Editing a nanobody against a DUF4258 domain-containing protein

The target, a DUF4258 domain-containing protein from Thermofilum adornatum: MIKKKLVFTKHAREAIVKRELDAESILNAILAPDELFWDRRSGCMVAIKKDDLALIVVYEVTNEKFRVVTAFKSSKLVKLIRSKLSKGFWVKIQ

The starting binder, a nanobody: DVQLVESGGGLVQPGGSLRLSCAASESISIFIPMAWYRQGPGEQRELVAVIISETTTYYADSVKGRFTISRDNAKNMVYLLMSNLRPEDTAVYYCNRGNRDPWGQGTQVTVSS

Modelled complex:
Amino acid sequence: MIKKKLVFTKHAREAIVKRELDAESILNAILAPDELFWDRRSGCMVAIKKDDLALIVVYEVTNEKFRVVTAFKSSKLVKLIRSKLSKGFWVKIQ
Amino acid sequence: DVQLVESGGGLVQPGGSLRLSCAASESISIFIPMAWYRQGPGEQRELVAVIISETTTYYADSVKGRFTISRDNAKNMVYLLMSNLRPEDTAVYYCNRGNRDPWGQGTQVTVSS
């Protein structure tokens, strides 16, 4: 099994600090998402882990790494998903 | 670093079929979305189909039921089987790693009587 490395863009590192997120939770969302989408505009994957607040992780996949572009929490997950789907921005994968 | 080369385009009559091929220079993880796009004259490039892993696919409404995306990881190939072709399917077709630079030259599909 080849394990991909978890890396962060500059924007993602800033977002993690500002929003008080941790890398372990982000990796868990990527590896075991409750829902998974593909964003048609950016080509990024969007992983969602449901908890008291949903954790949304936007990331790129290469042969060698998961590259986190941004991450945030949302209390209004259903509205967020509905909006992105109705606009045709996200494609449901899982 | 992975290069993608599209082929299999051509001139075909309405109602005809064509299979496009996308050759990758090396293997690509099944977790990386592979997609076909197309761009008609004076139009923006649009998503046609996506495949993630061997079983998860998505199709634009305009091609659903007529086009089939597949991949053969042993051969480093992605395919687009196009059936019941219509004049509005005329475009340059591109294979891509989910909307990422760089883009190849594409392969021209022309549907005309």

The site lay mostly on target strands, including Trp38, Met45, Val61, Thr62 and Val91, with loop residues such as Arg40, Asn63 and Ile93 alongside. Numbering runs sequentially along each chain, without an antibody scheme.

In the starting binder's CDR1, the backbone of Ser27 and Ser29 hydrogen-bonded to target Asn63, Ile32 lay against target residues 61 to 63, and Pro33 met target Trp38 and Met45. Framework Leu47 and CDR2 Val50 also touched Trp38, while the rest of CDR2 reached Met45, Val91 and Ile93. CDR3 made polar contacts with target residues 40 to 43 and Glu60.

All structures and outcomes here are computed predictions, with no measured affinities behind them. Each round edited the binder and compared the result with the parent, the best design up to that point.

Round 1. Thr56Gly was predicted to be beneficial. In CDR2, threonine had rested against target Ile93, whereas glycine only grazed Ile93 and Gln94. Since the design improved with less contact, removing the side chain may have relieved crowding or let the loop bend more easily. This variant became the parent.

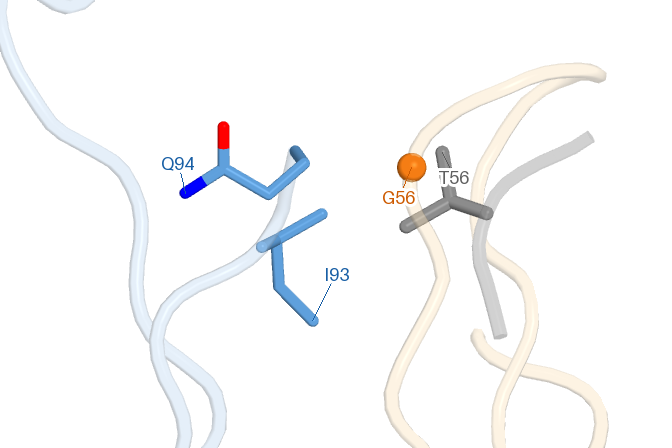
Thr56Gly near target Ile93 and Gln94, with the old side chain in gray, the new in orange and target residues in blue. The close-ups each come from a single predicted structure, whose polar contacts are dashed; the text follows the consensus of the predictions, so the two can differ.

Round 2. Pro33Ala/Gly98Lys was predicted to be strongly deleterious. In the parent, CDR1 Pro33 lay against target Met45, and CDR3 Gly98 brushed target Trp38 and Gly43. The variant could not be placed reliably on the target. Losing proline's rigid ring or introducing a long, charged side chain could each have been responsible.

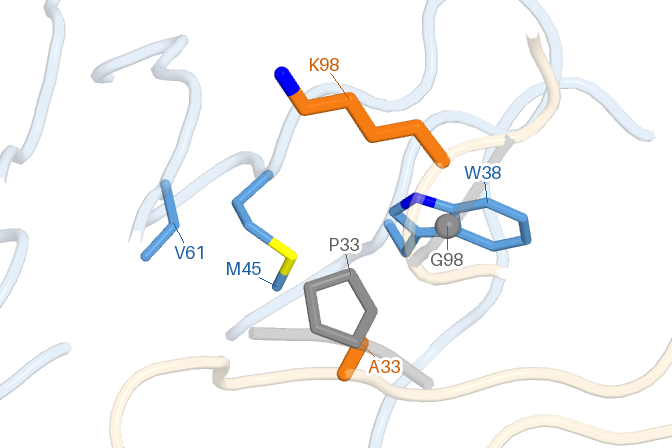
Pro33Ala/Gly98Lys laid onto the parent's pose, with target Trp38, Met45 and Val61.

Round 3. Gly98Tyr, on its own, was predicted to be highly deleterious, and no dependable binding mode emerged. Glycine's faint contact with target Trp38 and Gly43 might have suggested a gap to fill, but there was probably too little room for an aromatic ring.

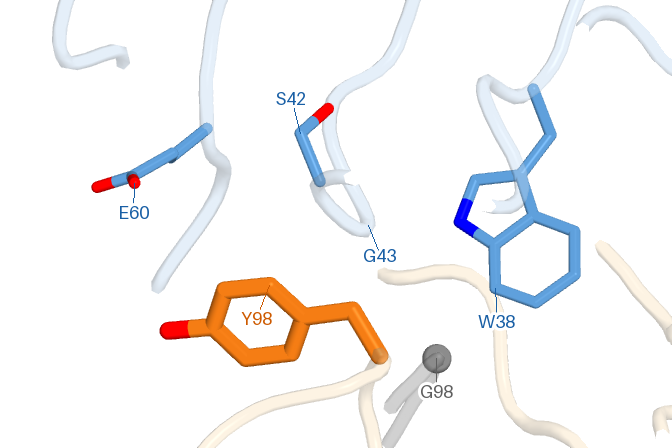
Gly98Tyr with target Trp38, Ser42, Gly43 and Glu60.

Round 4. For Ile52Phe, the prediction was strongly deleterious. This CDR2 isoleucine had nestled against target Met45 and Ile93; with phenylalanine, the binder's placement became uncertain. Both side chains are hydrophobic, so size or shape was the likelier problem.

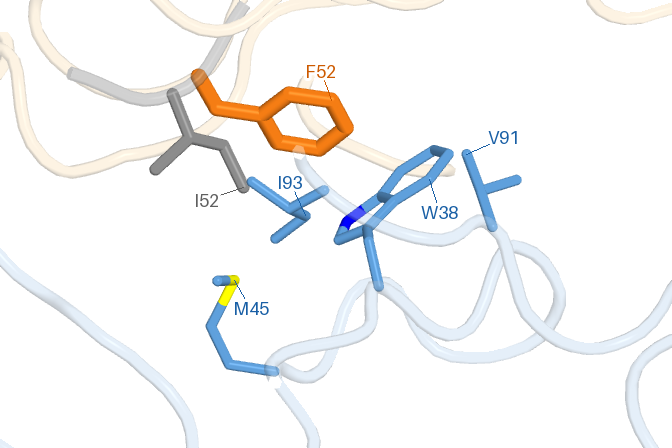
Ile52Phe with target Trp38, Met45, Val91 and Ile93.

Round 5. Gly56Tyr was predicted to be deleterious. The light touch of glycine on target Ile93 and Gln94 gave way to a complex with no trustworthy geometry. Tyrosine presumably took away the space or backbone freedom that glycine had provided.

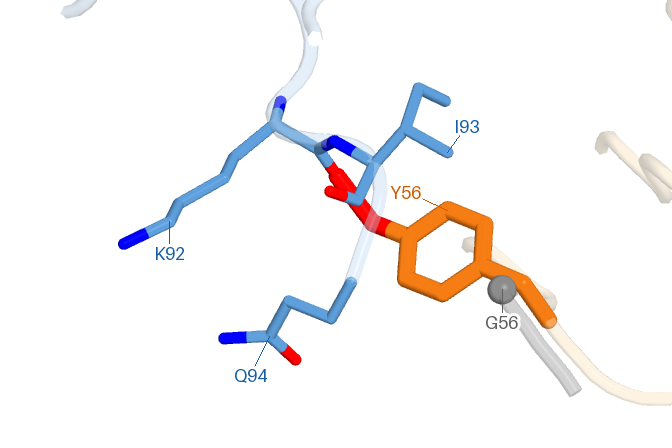
Gly56Tyr with target Lys92, Ile93 and Gln94.

Round 6. A large deleterious effect was predicted for Gly98Leu. Leucine might in principle pair well with target Trp38, which glycine only skimmed, yet the binder found no convincing position. Like the aromatic ring before it, an aliphatic side chain seemed hard to accommodate here.

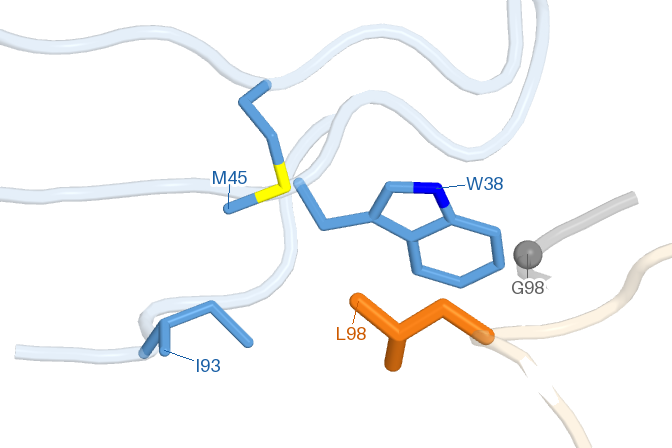
Gly98Leu with target Trp38, Met45 and Ile93.

Round 7. Gly56Pro was predicted to be severely deleterious, leaving the binding mode unresolved. Proline replaces the most flexible residue with the most constrained one and removes a backbone NH. That may have distorted CDR2 where it passed target Ile93 and Gln94.

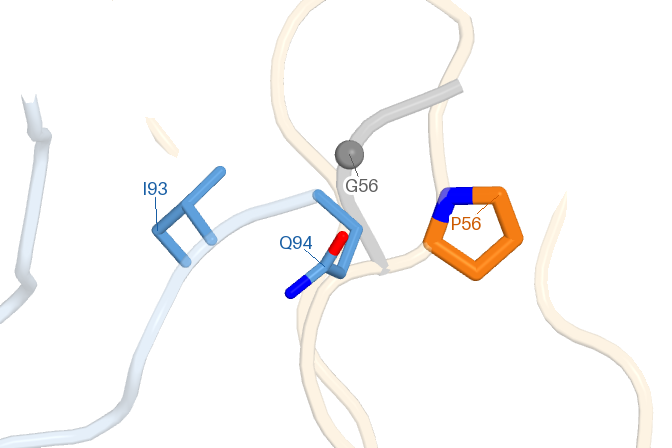
Gly56Pro laid onto the parent's pose, with target Ile93 and Gln94.

Round 8. Together, Ile52Trp/Arg100Gly was predicted to be strongly deleterious. Ile52 had contacted target Met45 and Ile93, while CDR3 Arg100 had formed a salt bridge with target Glu60 and a hydrogen bond to the Gly43 backbone. No reliable complex was obtained. Crowding by tryptophan would agree with round 4, but its effect could not be separated from the loss of arginine.

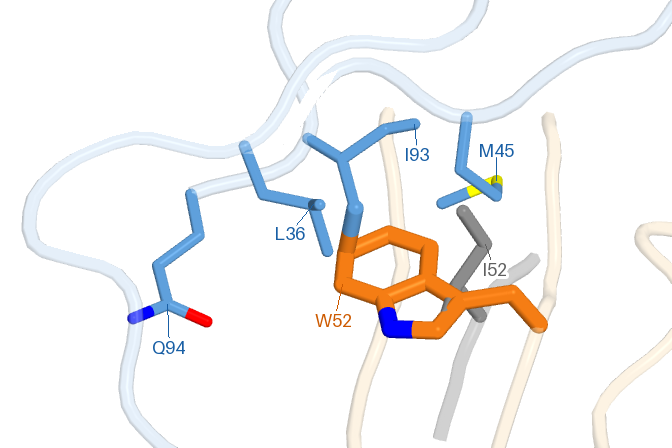
Ile52Trp with target Leu36, Met45, Ile93 and Gln94.

Round 9. Gly98Asn was predicted to be deleterious, though less so than tyrosine or leucine. Asparagine kept glycine's marginal contact with target Trp38 and Gly43 and extended it to Ser42, while binder Ser29 gained contact with target Asn63. These contacts did not explain the decline; the position may depend on a backbone shape that glycine adopts most easily.

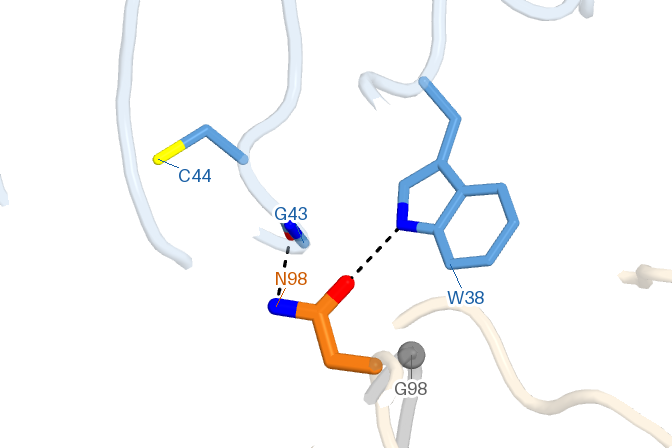
Gly98Asn with target Trp38, Gly43 and Cys44.

Round 10. The CDR1 pair Phe31Tyr/Pro33Ile was predicted to be deleterious by a wide margin. Binder Phe31 had leaned on target Phe66, and Pro33 on target Met45, but the variant's docking was uncertain. A hydroxyl in a nonpolar contact could have been costly, as could a branched side chain in place of proline. Neither edit was tested alone.

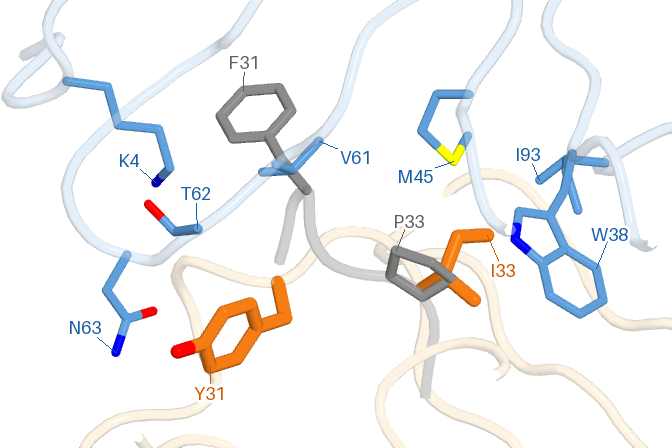
Phe31Tyr/Pro33Ile laid onto the parent's pose, with target residues including Lys4, Trp38, Met45 and Val61.

Round 11. With Tyr58Arg, the predicted effect was deleterious. The CDR2 tyrosine had covered target Val91, and the arginine variant lacked a credible bound arrangement. A flexible, charged side chain was probably a poorer partner for valine than a flat ring, especially on a stretch of target that also carried the positive Lys92.

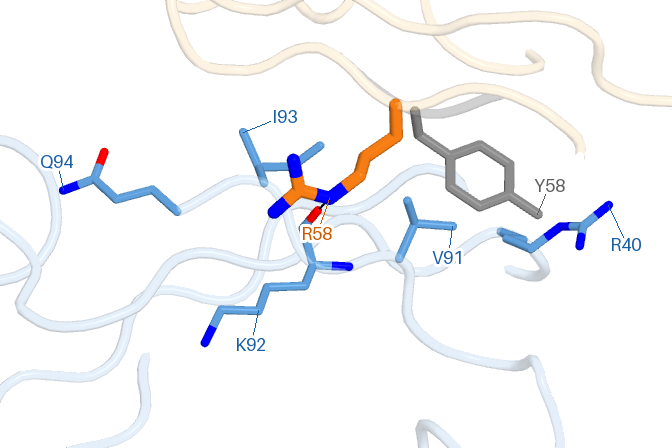
Tyr58Arg with target Arg40, Val91, Lys92, Ile93 and Gln94.

Round 12. Gly56Leu/Gly98Ala was predicted to be highly deleterious. Both glycines had made only glancing contacts, Gly56 with target Ile93 and Gln94, and Gly98 with target Trp38 and Gly43. Without them, the binder had no well-defined placement. The result agreed with earlier edits at both positions, but did not show whether alanine alone would be tolerated.

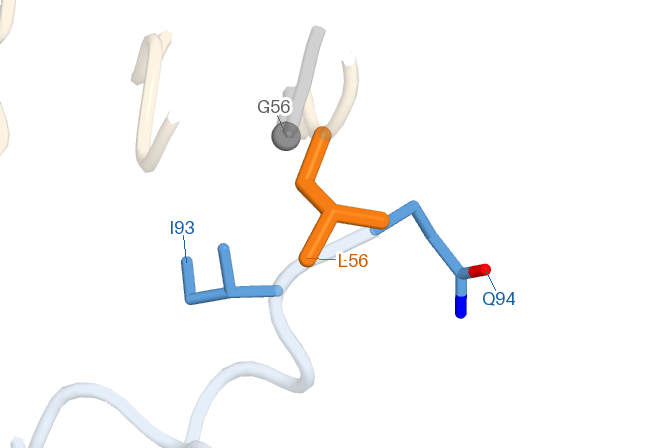
Gly56Leu laid onto the parent's pose, with target Ile93 and Gln94.

Round 13. Asn99Phe was predicted to be strongly deleterious. In the parent, this CDR3 asparagine sat against target Trp38. Phenylalanine offered the possibility of aromatic stacking, but no reliable pose resulted. The position may need a compact or polar side chain.

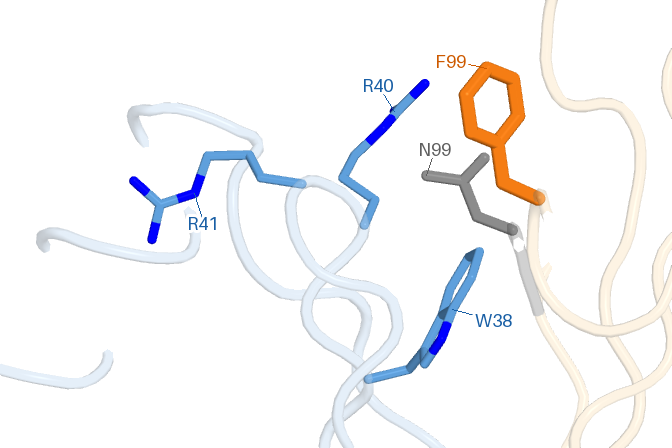
Asn99Phe with target Trp38, Arg40 and Arg41.

Round 14. Tyr58Trp/Arg100Lys was predicted to be beneficial. Tryptophan kept tyrosine's contact with target Val91. Lysine held no steady contact, so arginine's salt bridge to target Glu60 and hydrogen bond to Gly43 were lost. Elsewhere, binder Ser29 gained contact with target Asn63, and binder Val50 with target Ile93. The broader ring may have covered Val91 better, but neither edit could be credited separately. The salt bridge, at least, was dispensable in this combination, and both edits entered the parent.

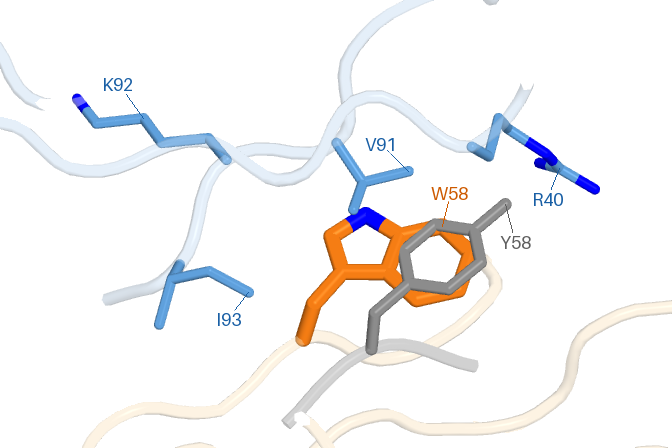
Tyr58Trp with target Arg40, Val91, Lys92 and Ile93.

Round 15. Ile52Val was predicted to be strongly beneficial. Valine touched the same target residues as isoleucine, Met45 and Ile93, so the contacts alone did not explain the gain. Taken with the phenylalanine result, it suggested a tight hydrophobic space in which one less carbon let CDR2 sit more comfortably. The edit was carried forward.

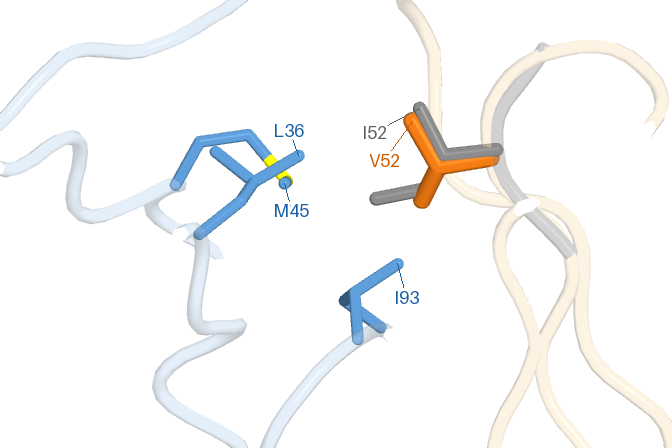
Ile52Val with target Leu36, Met45 and Ile93.

Round 16. The prediction for Ile28Thr was deleterious. Either residue at this CDR1 position only just reached target Asn63, but the surrounding contacts shifted. Binder Ser27 lost its backbone hydrogen bond to Asn63, Ser29 its hydrogen bond to target Lys4, and Phe31 its contact with target Leu31. New contacts from binder Ala35 to target Trp38 and binder Lys100 to target Gly43 apparently did not compensate. Isoleucine may have helped hold CDR1 in shape, and it was retained.

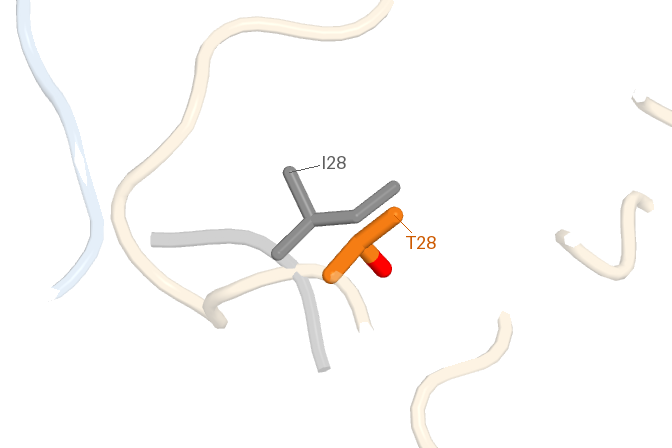
Ile28Thr with the parent laid onto the new pose and no target residue close enough to be drawn.

The best design overall came from round 15 and carried Ile52Val/Thr56Gly/Tyr58Trp/Arg100Lys. It was predicted to be a large improvement on the start, with a confidently modelled interface.

Its sequence: DVQLVESGGGLVQPGGSLRLSCAASESISIFIPMAWYRQGPGEQRELVAVIVSETGTWYADSVKGRFTISRDNAKNMVYLLMSNLRPEDTAVYYCNRGNKDPWGQGTQVTVSS

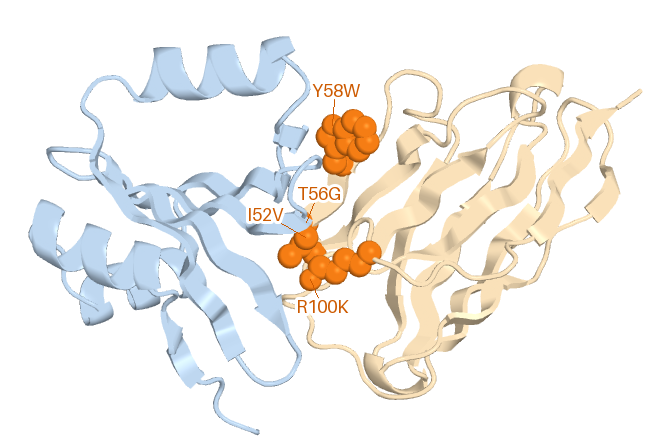
The whole final complex, with the target in pale blue, the binder in pale orange and side chains that differ from the start as orange spheres.

For this target, the predictions favored a close hydrophobic fit over Trp38, Met45, Val91 and Ile93. Binder Pro33, Leu47, Val50 and the compact, polar Asn99 surrounded target Trp38. A small branched side chain, Val52, suited Met45 and Ile93, and an aromatic one, Trp58, suited Val91. Nearby, binder Thr57 formed a backbone-to-backbone hydrogen bond with target Gln94.

CDR1 carried the other part of the modelled interface. Ser27 and Ser29 hydrogen-bonded to target Asn63, and Ser29 also to Lys4. The nonpolar Phe31 met target Lys4, Leu31 and Phe66, Ile32 covered target residues 61 to 63, and Ile28 appeared to support the loop.

The predictions also favored glycine at binder positions 56 and 98, and did not require a salt bridge to target Glu60. They argued against aromatic bulk at binder positions 52 and 99, arginine at 58 and threonine at 28, and gave no support for replacing Pro33, although it was only ever changed alongside another residue. Above all, they discouraged treating a lightly touching glycine as a hole to fill.